User: The target is a DNA-binding helix-turn-helix protein from Actinomyces.

Target sequence: MDPRTELRNFLSTRRARISPEAAGLAAAGGHRRVPGLRREEVAMLAEVSVEYYTRLERGRASGVSDSVLDSIGDVLQLDDVEQSHLRRLIRGASADAAVQGRPAPQELRPSLHYLLDAIEGAPAFIRDGRLNLLGANELGRSLYSPHYRAHAEAAGPTEEGGVQAAGANIARFVFLDEGARTFYTDWEKVAGDIVATLHAEAGRVPDDDSLRELVVELCSGSGHFRRLWEAHDVMDQRAGILRLHHPVVGDVEVFMEATPLAADPGLTLVVLPVAPGSPSARALARLSSPAV

Starting minibinder: SLDGPLTPEQVRMYQMRLAYYIFLLEKQSAKTTQNPGQYAYFIALLSELLARLNRGEFVSARVIEEAIREARAFAIEEREAAKRRAAQ

Predicted structure:
């Protein structure tokens, strides 16, 4: 989680990932001993000295211009999320950087609870960048009941499954709970998306001790998490489809719509609607069924 | 000298740089309808220089560097213009 180490790892994994053919280069004689571009090749294509690029890749980020970052991003074929992540890592590793992102608040403002409660037709929750579930509407708590139950069981002797906002964490459930592979039909994809989201948060808040502790815990408890974490993929999950096997209502396919909350940096509202008239709509209706 | 024969290492370097900028311009051109004539011009210019190097023909570093500089400047401006359009 040191900003300079994170910058080094991000750049070196991206350089190792890109094939010379994908960069428009012809493989000459097949004499490459490792996949990816050499540092000299990145430097040459980005129009910087080898010494400059090598220092940057070792985390010495002072005085890096936007033009140089754009050129490096083009050579490494970074997408928009990865490019934004690189800019954040440069700021965090720069001796001249004055501003870093701050960890999101651990408690929701009361109006965010009112917002969640006002969403009645779809499951909804608010999570932070560490993937803590900070609040949810009634349908959201019902749909994500396996997350809250797993948290309550891990938290110790309290018989209550009701302590929810401060403790339940999506990444812990996905990687450490035996029920996660049953609940998430496409578990491998979900696992990859979770790790990429945590990498994005590590770039946003480089000195987040709680995130560091979470990553250590997940690496210790899951070899799969450790392997994905070392790949250094980054994404900011905005939309998708989740296929779930719910313990009460069975198979549910939800759309996932995620939006950052501008007034609360680091918090994301997630809403999980279903297609109208679908089997999933009937399944969600059963989850809201106290109106028997 | 920028006007003298290229060393074998310089030839490989310029082949790599020319191939990269052709690839970059083709990738950018595929994502837009803007400036198709300018994209075609630079792609053709760089492709001819690359073909000459591949045939072992003399091309000075000055000619190659000027072509790359101009193509790079165009590619950068197109990226910036695309960012401005996306922000609207």
């Amino acid at each position: 989680m040191d900003p300079r180490t994170e910058l080094r790892n991000f750049l070196s994994t991206r350089r190792a990932r890109i094939s010379p053919e994908a960069a428009g280069l012809a493989a000459a004689g097949g004499h490459r001993r490792v996949p990816g571009l050499r540092r000299e090749e990145v430097a040459m294509l980005a129009e910087v000295s080898v010494e400059y690029y090598t220092r940057l890749e070792r985390g010495r980020a002072s005085g890096v211009s936007d033009s140089v970052l754009d050129s490096i991003g083009d050579v490494l074929q970074l997408d928009d999320v990865e490019q934004s992540h690189l800019r954040r890592l440069i700021r965090g590793a720069s001796a001249d950087a004055a501003v870093q992102g701050r960890p999101a608040p651990q408690e929701l403002r009361p109006s965010l609870h009112y917002l969640l409660d006002a969403i009645e037709g779809a499951p909804a929750f608010i999570r932070d960048g560490r993937l803590n579930l900070l609040g949810a509407n009634e349908l959201g708590r019902s749909l994500y009941s396996p997350h809250y139950r797993a948290h309550a069981e891990a938290a110790g002797p309290t018989e209550e499954g009701g302590v929810q906002a401060a403790g339940a964490n999506i990444a812990r459930f996905v990687f450490l709970d035996e029920g996660a592979r049953t609940f998430y039909t496409d578990w491998e994809k979900v696992a990859g998306d979770i790790v990429a989201t945590l990498h994005a948060e590590a770039g946003r808040v480089p000195d987040d001790d709680s995130l560091r502790e979470l990553v250590v815990e997940l690496c210790s408890g899951s070899g799969h998490f450790r392997r994905l974490w070392e790949a250094h993929d980054v994404m900011d999950q905005r939309a998708g489809i989740l296929r779930l096997h719910h313990p009460v209502v069975g198979d549910v396919e939800v759309f996932m719509e995620a939006t950052p909350l501008a007034a609360d940096p680091g918090l994301t509202l997630v809403v999980l609607p279903v297609a109208p008239g679908s089997p999933s709509a009937r399944a969600l209706a059963r989850l809201s069924s106290p109106a028997v | 000298s920028l006007d003298g024969p290229l060393t074998p290492e310089q030839v490989r370097m310029y082949q790599m740089r020319l191939a990269y900028y052709i690839f970059l311009l083709e990738k950018q051109s595929a994502k837009t309808t803007q400036n198709p004539g300018q994209y075609a011009y630079f792609i053709a210019l760089l492709s001819e220089l690359l073909a000459r190097l591949n045939r072992g023909e003399f091309v000075s570093a000055r000619v190659i560097e000027e072509a790359i500089r101009e193509a790079r400047a165009f590619a950068i401006e197109e990226r910036e213009a695309a960012k401005r359009r996306a922000a609207q």

Reply: Every structure and binding outcome here is predicted from a modelled interface rather than measured.

User: Can I order Y20R with R79T without worrying about losing binding?

Reply: No, predicted binding drops sharply. In the starting design, our template, binder Tyr20 on helix 1 rests against target Leu45 and Val75, while binder Arg79 on helix 3 forms salt bridges with target Asp70 and Asp74. The variant has no reliable pose. Burying a charge and removing those bridges could both hurt.

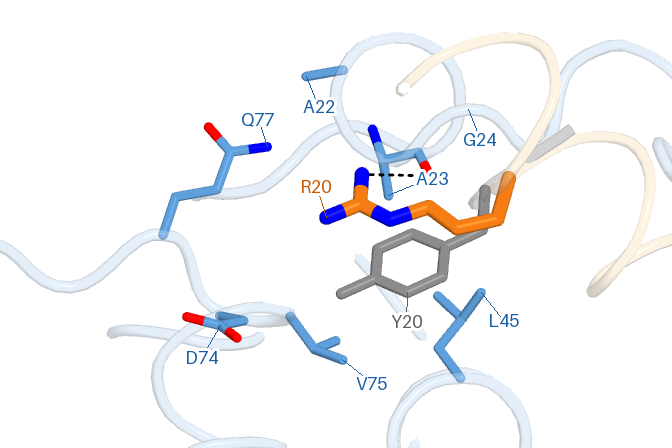
Y20R, with the old side chain gray, the new one orange, and target residues including Leu45 and Val75 blue. Throughout, dashed lines are the polar contacts of just the one model drawn; the text follows the consensus of the predictions, so the two can differ.

User: Does the M16F and L24I variant bind more tightly than the template?

Reply: No, it is predicted to bind less tightly. On the template's helix 1, Met16 nestles among target Leu25, Glu41 and Met44, and binder Leu24 meets target Asp74. The variant cannot be placed with confidence. A rigid ring or altered branching may fit poorly, but neither is isolated.

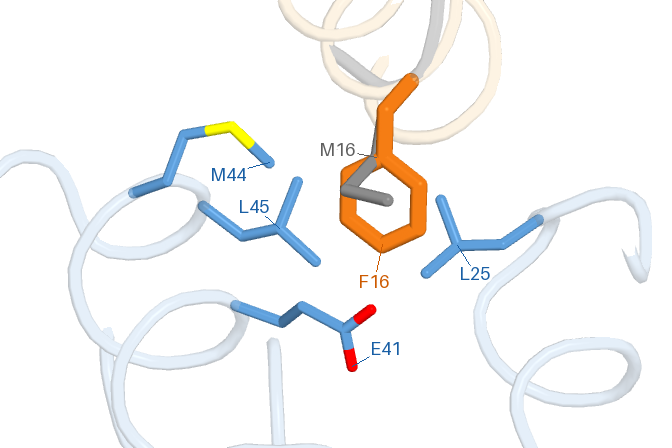
M16F laid onto the template's pose, near target Leu25, Glu41, Met44 and Leu45.

User: Would F23R with N54R tighten or loosen the grip?

Reply: Tighten it, by prediction, so this becomes the template. Binder Phe23 lies against target Ala22, Ala23, Gly24 and Gln77, whereas its arginine replacement hydrogen-bonds to the target's Ala22 backbone. On binder helix 2, Asn54 has no steady contact, and Arg54 only grazes target Ala26. The pose also shifts, so neither edit earns sole credit.

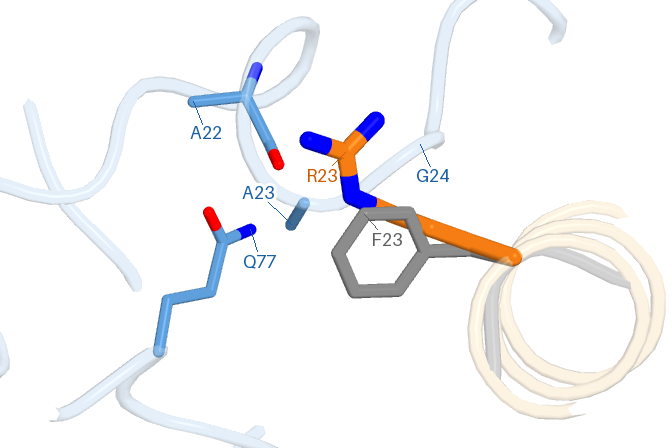
F23R, with the old binder laid onto the new pose, beside target Ala22, Ala23, Gly24 and Gln77.

User: True or false: K31R would outperform the template.

Reply: False, the two are expected to roughly tie, and the template stays. On binder helix 1, Lys31 has no steady partner here, while Arg31 forms a salt bridge with target Asp80. Competition from water may leave that pairing little net benefit.

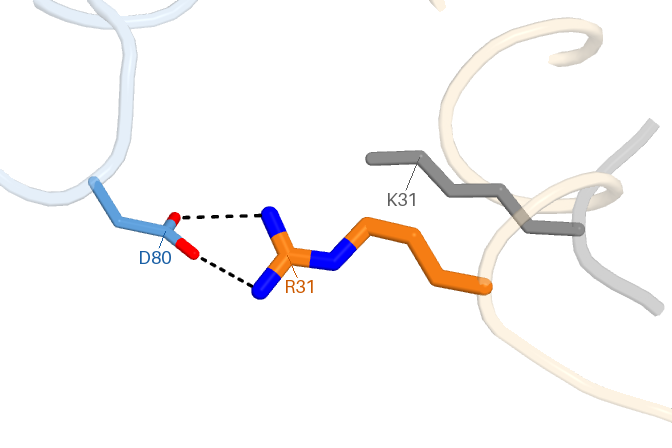
K31R beside target Asp80.

User: Does R12Q outperform the template at binding?

Reply: Yes, it is predicted to, and it is carried forward. On binder helix 1, Arg12 lacks a stable contact, but Gln12 settles against target Leu25, perhaps because a neutral side chain better suits that greasy neighbor. Elsewhere, binder Arg23, Lys27 and Arg54 gain contacts with target Gln77, Asp74 and Gly24 respectively, though losses include binder Arg17's salt bridge to target Glu47.

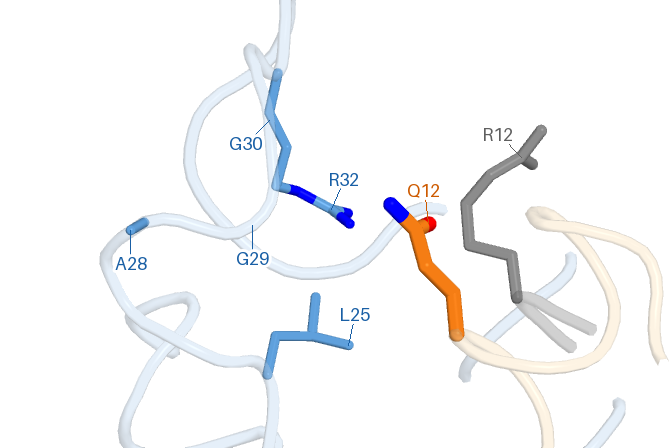
R12Q near target Leu25, Ala28 and Arg32.

User: Does R69A impair binding?

Reply: Yes, modelled binding is impaired. Neither Arg69 nor Ala69, on binder helix 3, steadily touches the target, so the effect looks indirect. Contacts elsewhere rearrange, with binder Gln12 leaving target Leu25, but they give no clear cause.

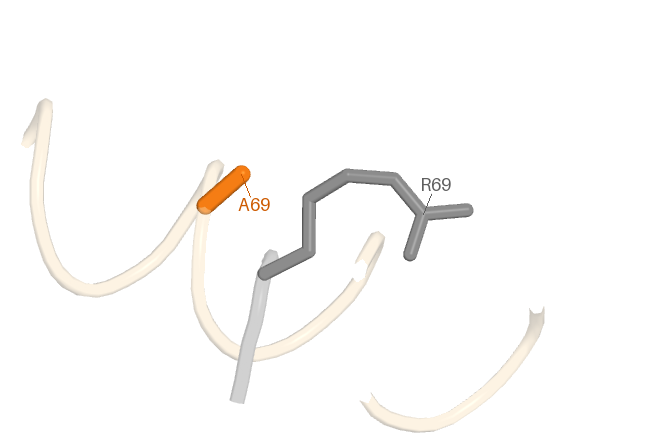
R69A, with no target residue close enough to draw.

User: Can I order Y20H without risking binding?

Reply: Yes, binding is expected to improve, and the template takes this edit. Binder His20 touches target Leu45, Asp74 and Val75, just as tyrosine does. Binder Arg17 and Tyr21 gain polar contacts with target Glu47, and binder Lys27 trades target Asp74 for the Leu78 backbone. The smaller ring may let helix 1 seat better.

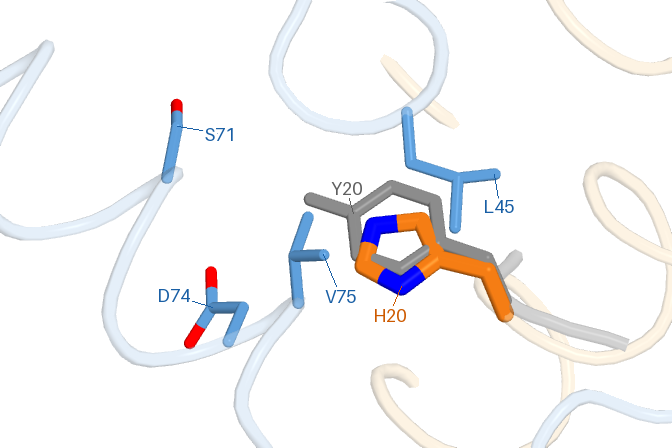
Y20H among target Leu45, Ser71, Asp74 and Val75.

User: Does the R23Q variant bind more tightly than the template?

Reply: No, far less tightly in the prediction. Like arginine, binder Gln23 hydrogen-bonds to the target's Ala22 backbone, and it turns packing against target Gln77 into a hydrogen bond. Binder Arg17 slips off target Leu45, but the contacts hardly explain so large a drop. Arginine's charge or reach may matter.

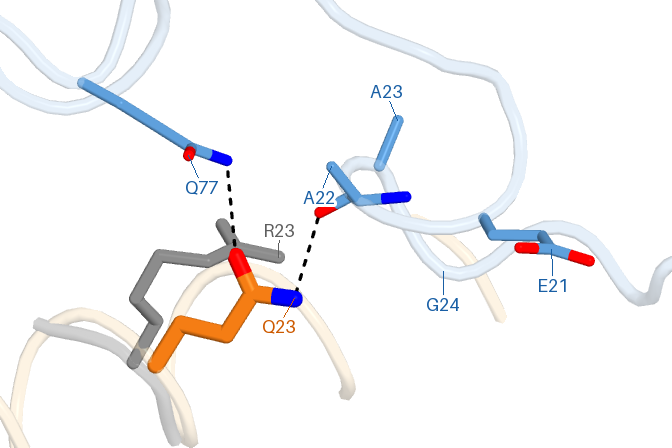
R23Q near target Glu21, Ala22 and Gln77.

User: Would Q12F with R23V tighten or loosen the grip?

Reply: Loosen it greatly, as modelled. Binder position 12 switches from target Leu25 to Ala28. Binder Val23 only brushes target Ala22 and Gln77, and its side chain cannot make arginine's hydrogen bond. Either edit could contribute.

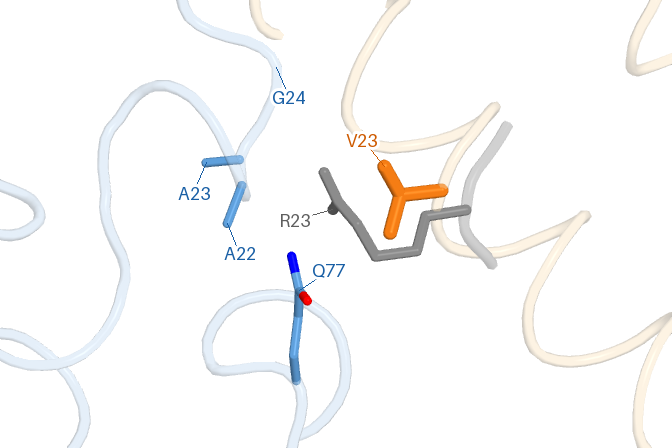
R23V beside target Ala22, Ala23, Gly24 and Gln77.

User: True or false: H20W with L24R would outperform the template.

Reply: False, it is predicted to fall far short. Binder His20 fits against target Leu45, Asp74 and Val75, with binder Leu24 also on that aspartate, but the variant finds no dependable placement. Two larger side chains may crowd this patch.

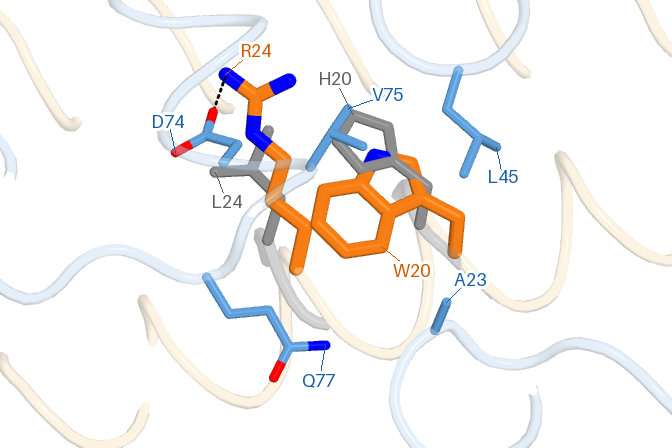
H20W and L24R near target Leu45, Asp74 and Val75.

User: Does H20G outperform the template?

Reply: No, its computed binding is far worse, and its pose is uncertain. Glycine removes the binder ring that covers target Leu45, Asp74 and Val75, and its flexibility may also destabilize helix 1.

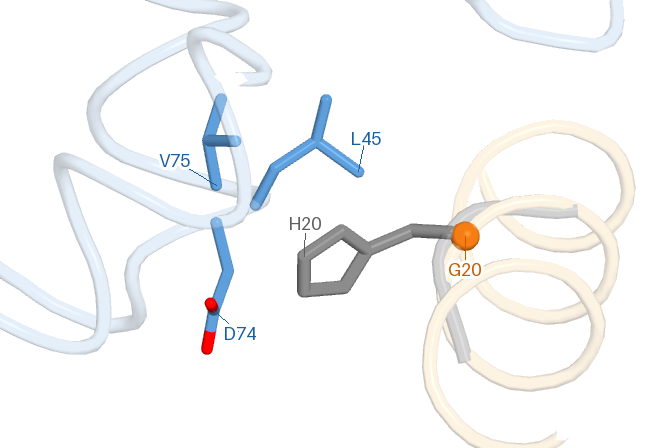
H20G facing target Leu45, Asp74 and Val75.

User: Does Q15E impair binding?

Reply: No, predicted binding is essentially intact, though the template keeps Gln15. This helix 1 residue skims target Ala23, Gly24 and Leu25, and glutamate similarly skims target Gly24, Leu25 and Ala26. Such a peripheral site apparently tolerates the charge.

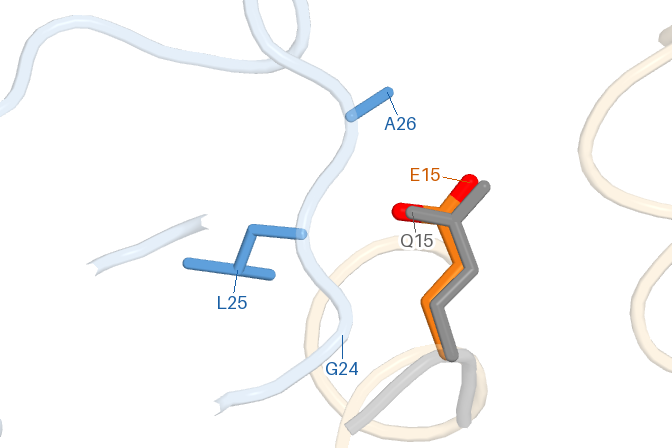
Q15E alongside target Gly24, Leu25 and Ala26.

User: Can I order A19S without worrying about binding?

Reply: Yes, binding is expected to hold about steady, and the template is unchanged. On binder helix 1, Ala19 and Ser19 both make only glancing contact with target Ala23 and Gly24, so the hydroxyl seems to add little.

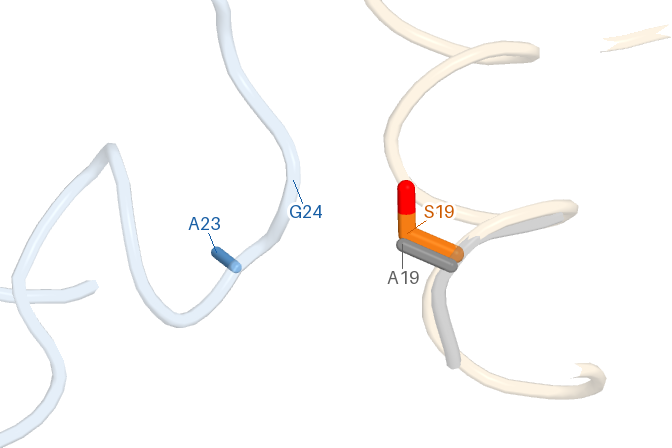
A19S next to target Ala23 and Gly24.

User: Does the R23P variant bind more tightly than the template?

Reply: No, it is predicted to bind much less tightly. Binder Pro23 loses arginine's hold on target Ala22 and Gln77, the pose shifts, and binder Gln12, Arg17 and Lys27 also lose contacts. Proline lacks the backbone hydrogen a helix relies on, so it may distort helix 1 too.

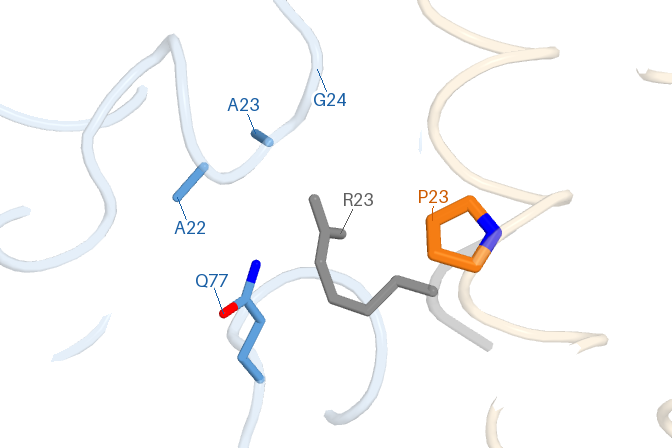
R23P near target Ala22, Ala23, Gly24 and Gln77.

User: Would M16R tighten or loosen the grip?

Reply: Loosen it severely, by prediction. The template's Met16 sits among target Leu25, Glu41, Met44 and Leu45, while the arginine variant has no trustworthy pose. Despite the glutamate, this mostly hydrophobic patch probably resists a buried charge.

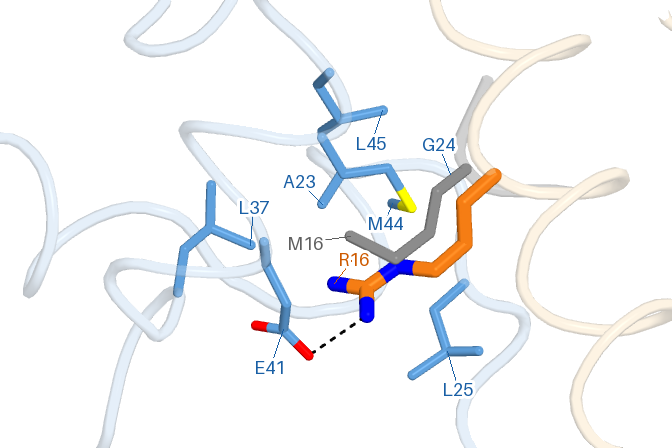
M16R among target Leu25, Leu37, Glu41, Met44 and Leu45.

User: True or false: L24S would outperform the template.

Reply: False, it is expected to underperform. Binder Leu24 leans on target Asp74, whereas serine, probably too short, makes no lasting contact. Among other rearrangements, binder Lys27 pairs with that aspartate and binder Arg17 loses its salt bridge to target Glu47.

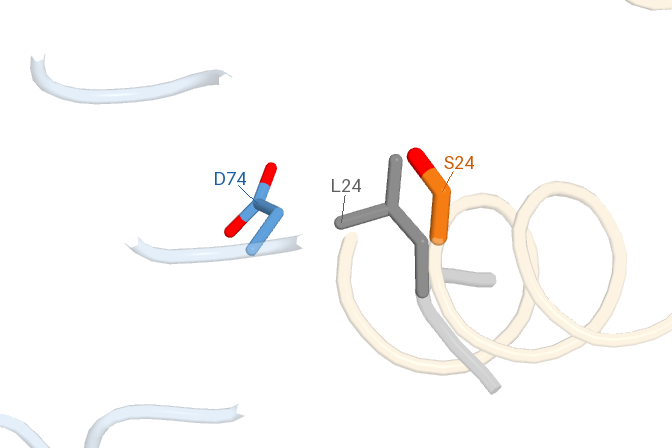
L24S opposite target Asp74.

User: Does M16Y with R79N outperform the template?

Reply: No, predicted binding is far weaker, with no convincing pose. Tyrosine puts a bulky ring where binder Met16 fits against target Leu25 and Met44. Asparagine lacks the reach and charge with which binder Arg79 engages target Asp70 and Asp74. Their effects cannot be separated.

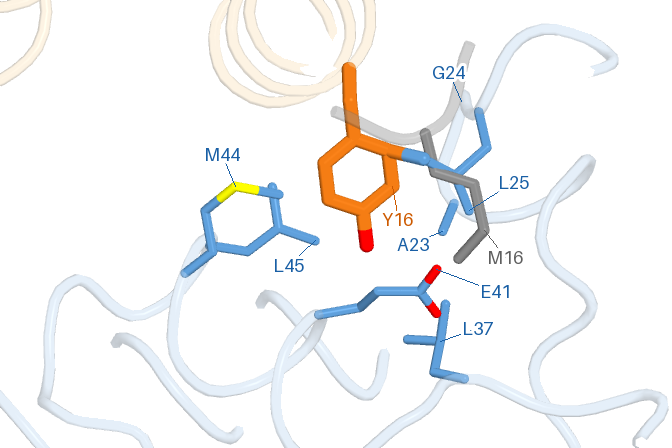
M16Y near target Leu25, Glu41, Met44 and Leu45.

User: Which design ranks best overall, and what does this target want?

Reply: The template carrying R12Q, Y20H, F23R and N54R ranks best, with a confidently modelled interface and far better predicted binding than the start.

Its sequence: SLDGPLTPEQVQMYQMRLAHYIRLLEKQSAKTTQNPGQYAYFIALLSELLARLRRGEFVSARVIEEAIREARAFAIEEREAAKRRAAQ

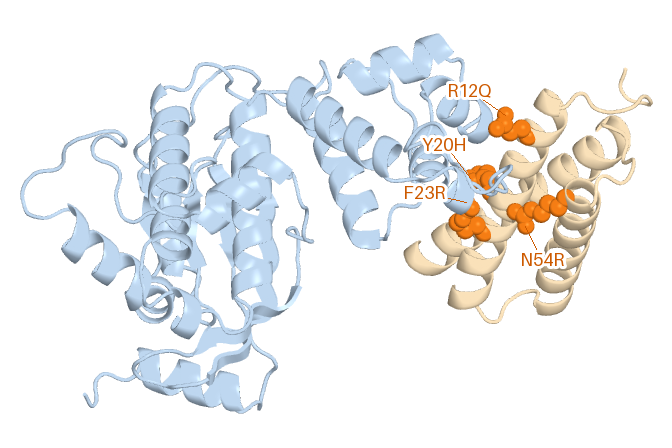
The final complex, with the target pale blue, the binder pale orange, and side chains that differ from the start as orange spheres.

The predictions favor an interface carried by binder helix 1. At its center, they prefer flexible, nonpolar Met16 against target Leu25, Met44 and Leu45, and a compact ring, binder His20, against target Leu45, Asp74 and Val75. Around these, they favor neutral Gln12, long, positive Arg23 and nonpolar Leu24 on the binder.

Positive side chains complement the target's acids: binder Arg17 and Arg72 pair with target Glu47, and binder Lys31, Arg79 and Lys83 with target Asp80, Asp74 and Asp70 respectively, though their individual worth is largely untested. Binder Arg69 is favored over alanine despite lacking a steady contact, while positions 15, 19 and 31 tolerate the conservative edits tried.

On the binder, the predictions argue against arginine at 16, glycine at 20, glutamine or proline at 23, and serine at 24. Aromatics at 16, arginine or tryptophan at 20, valine at 23 and short neutral residues at 79 also look risky, but that evidence comes only from paired edits.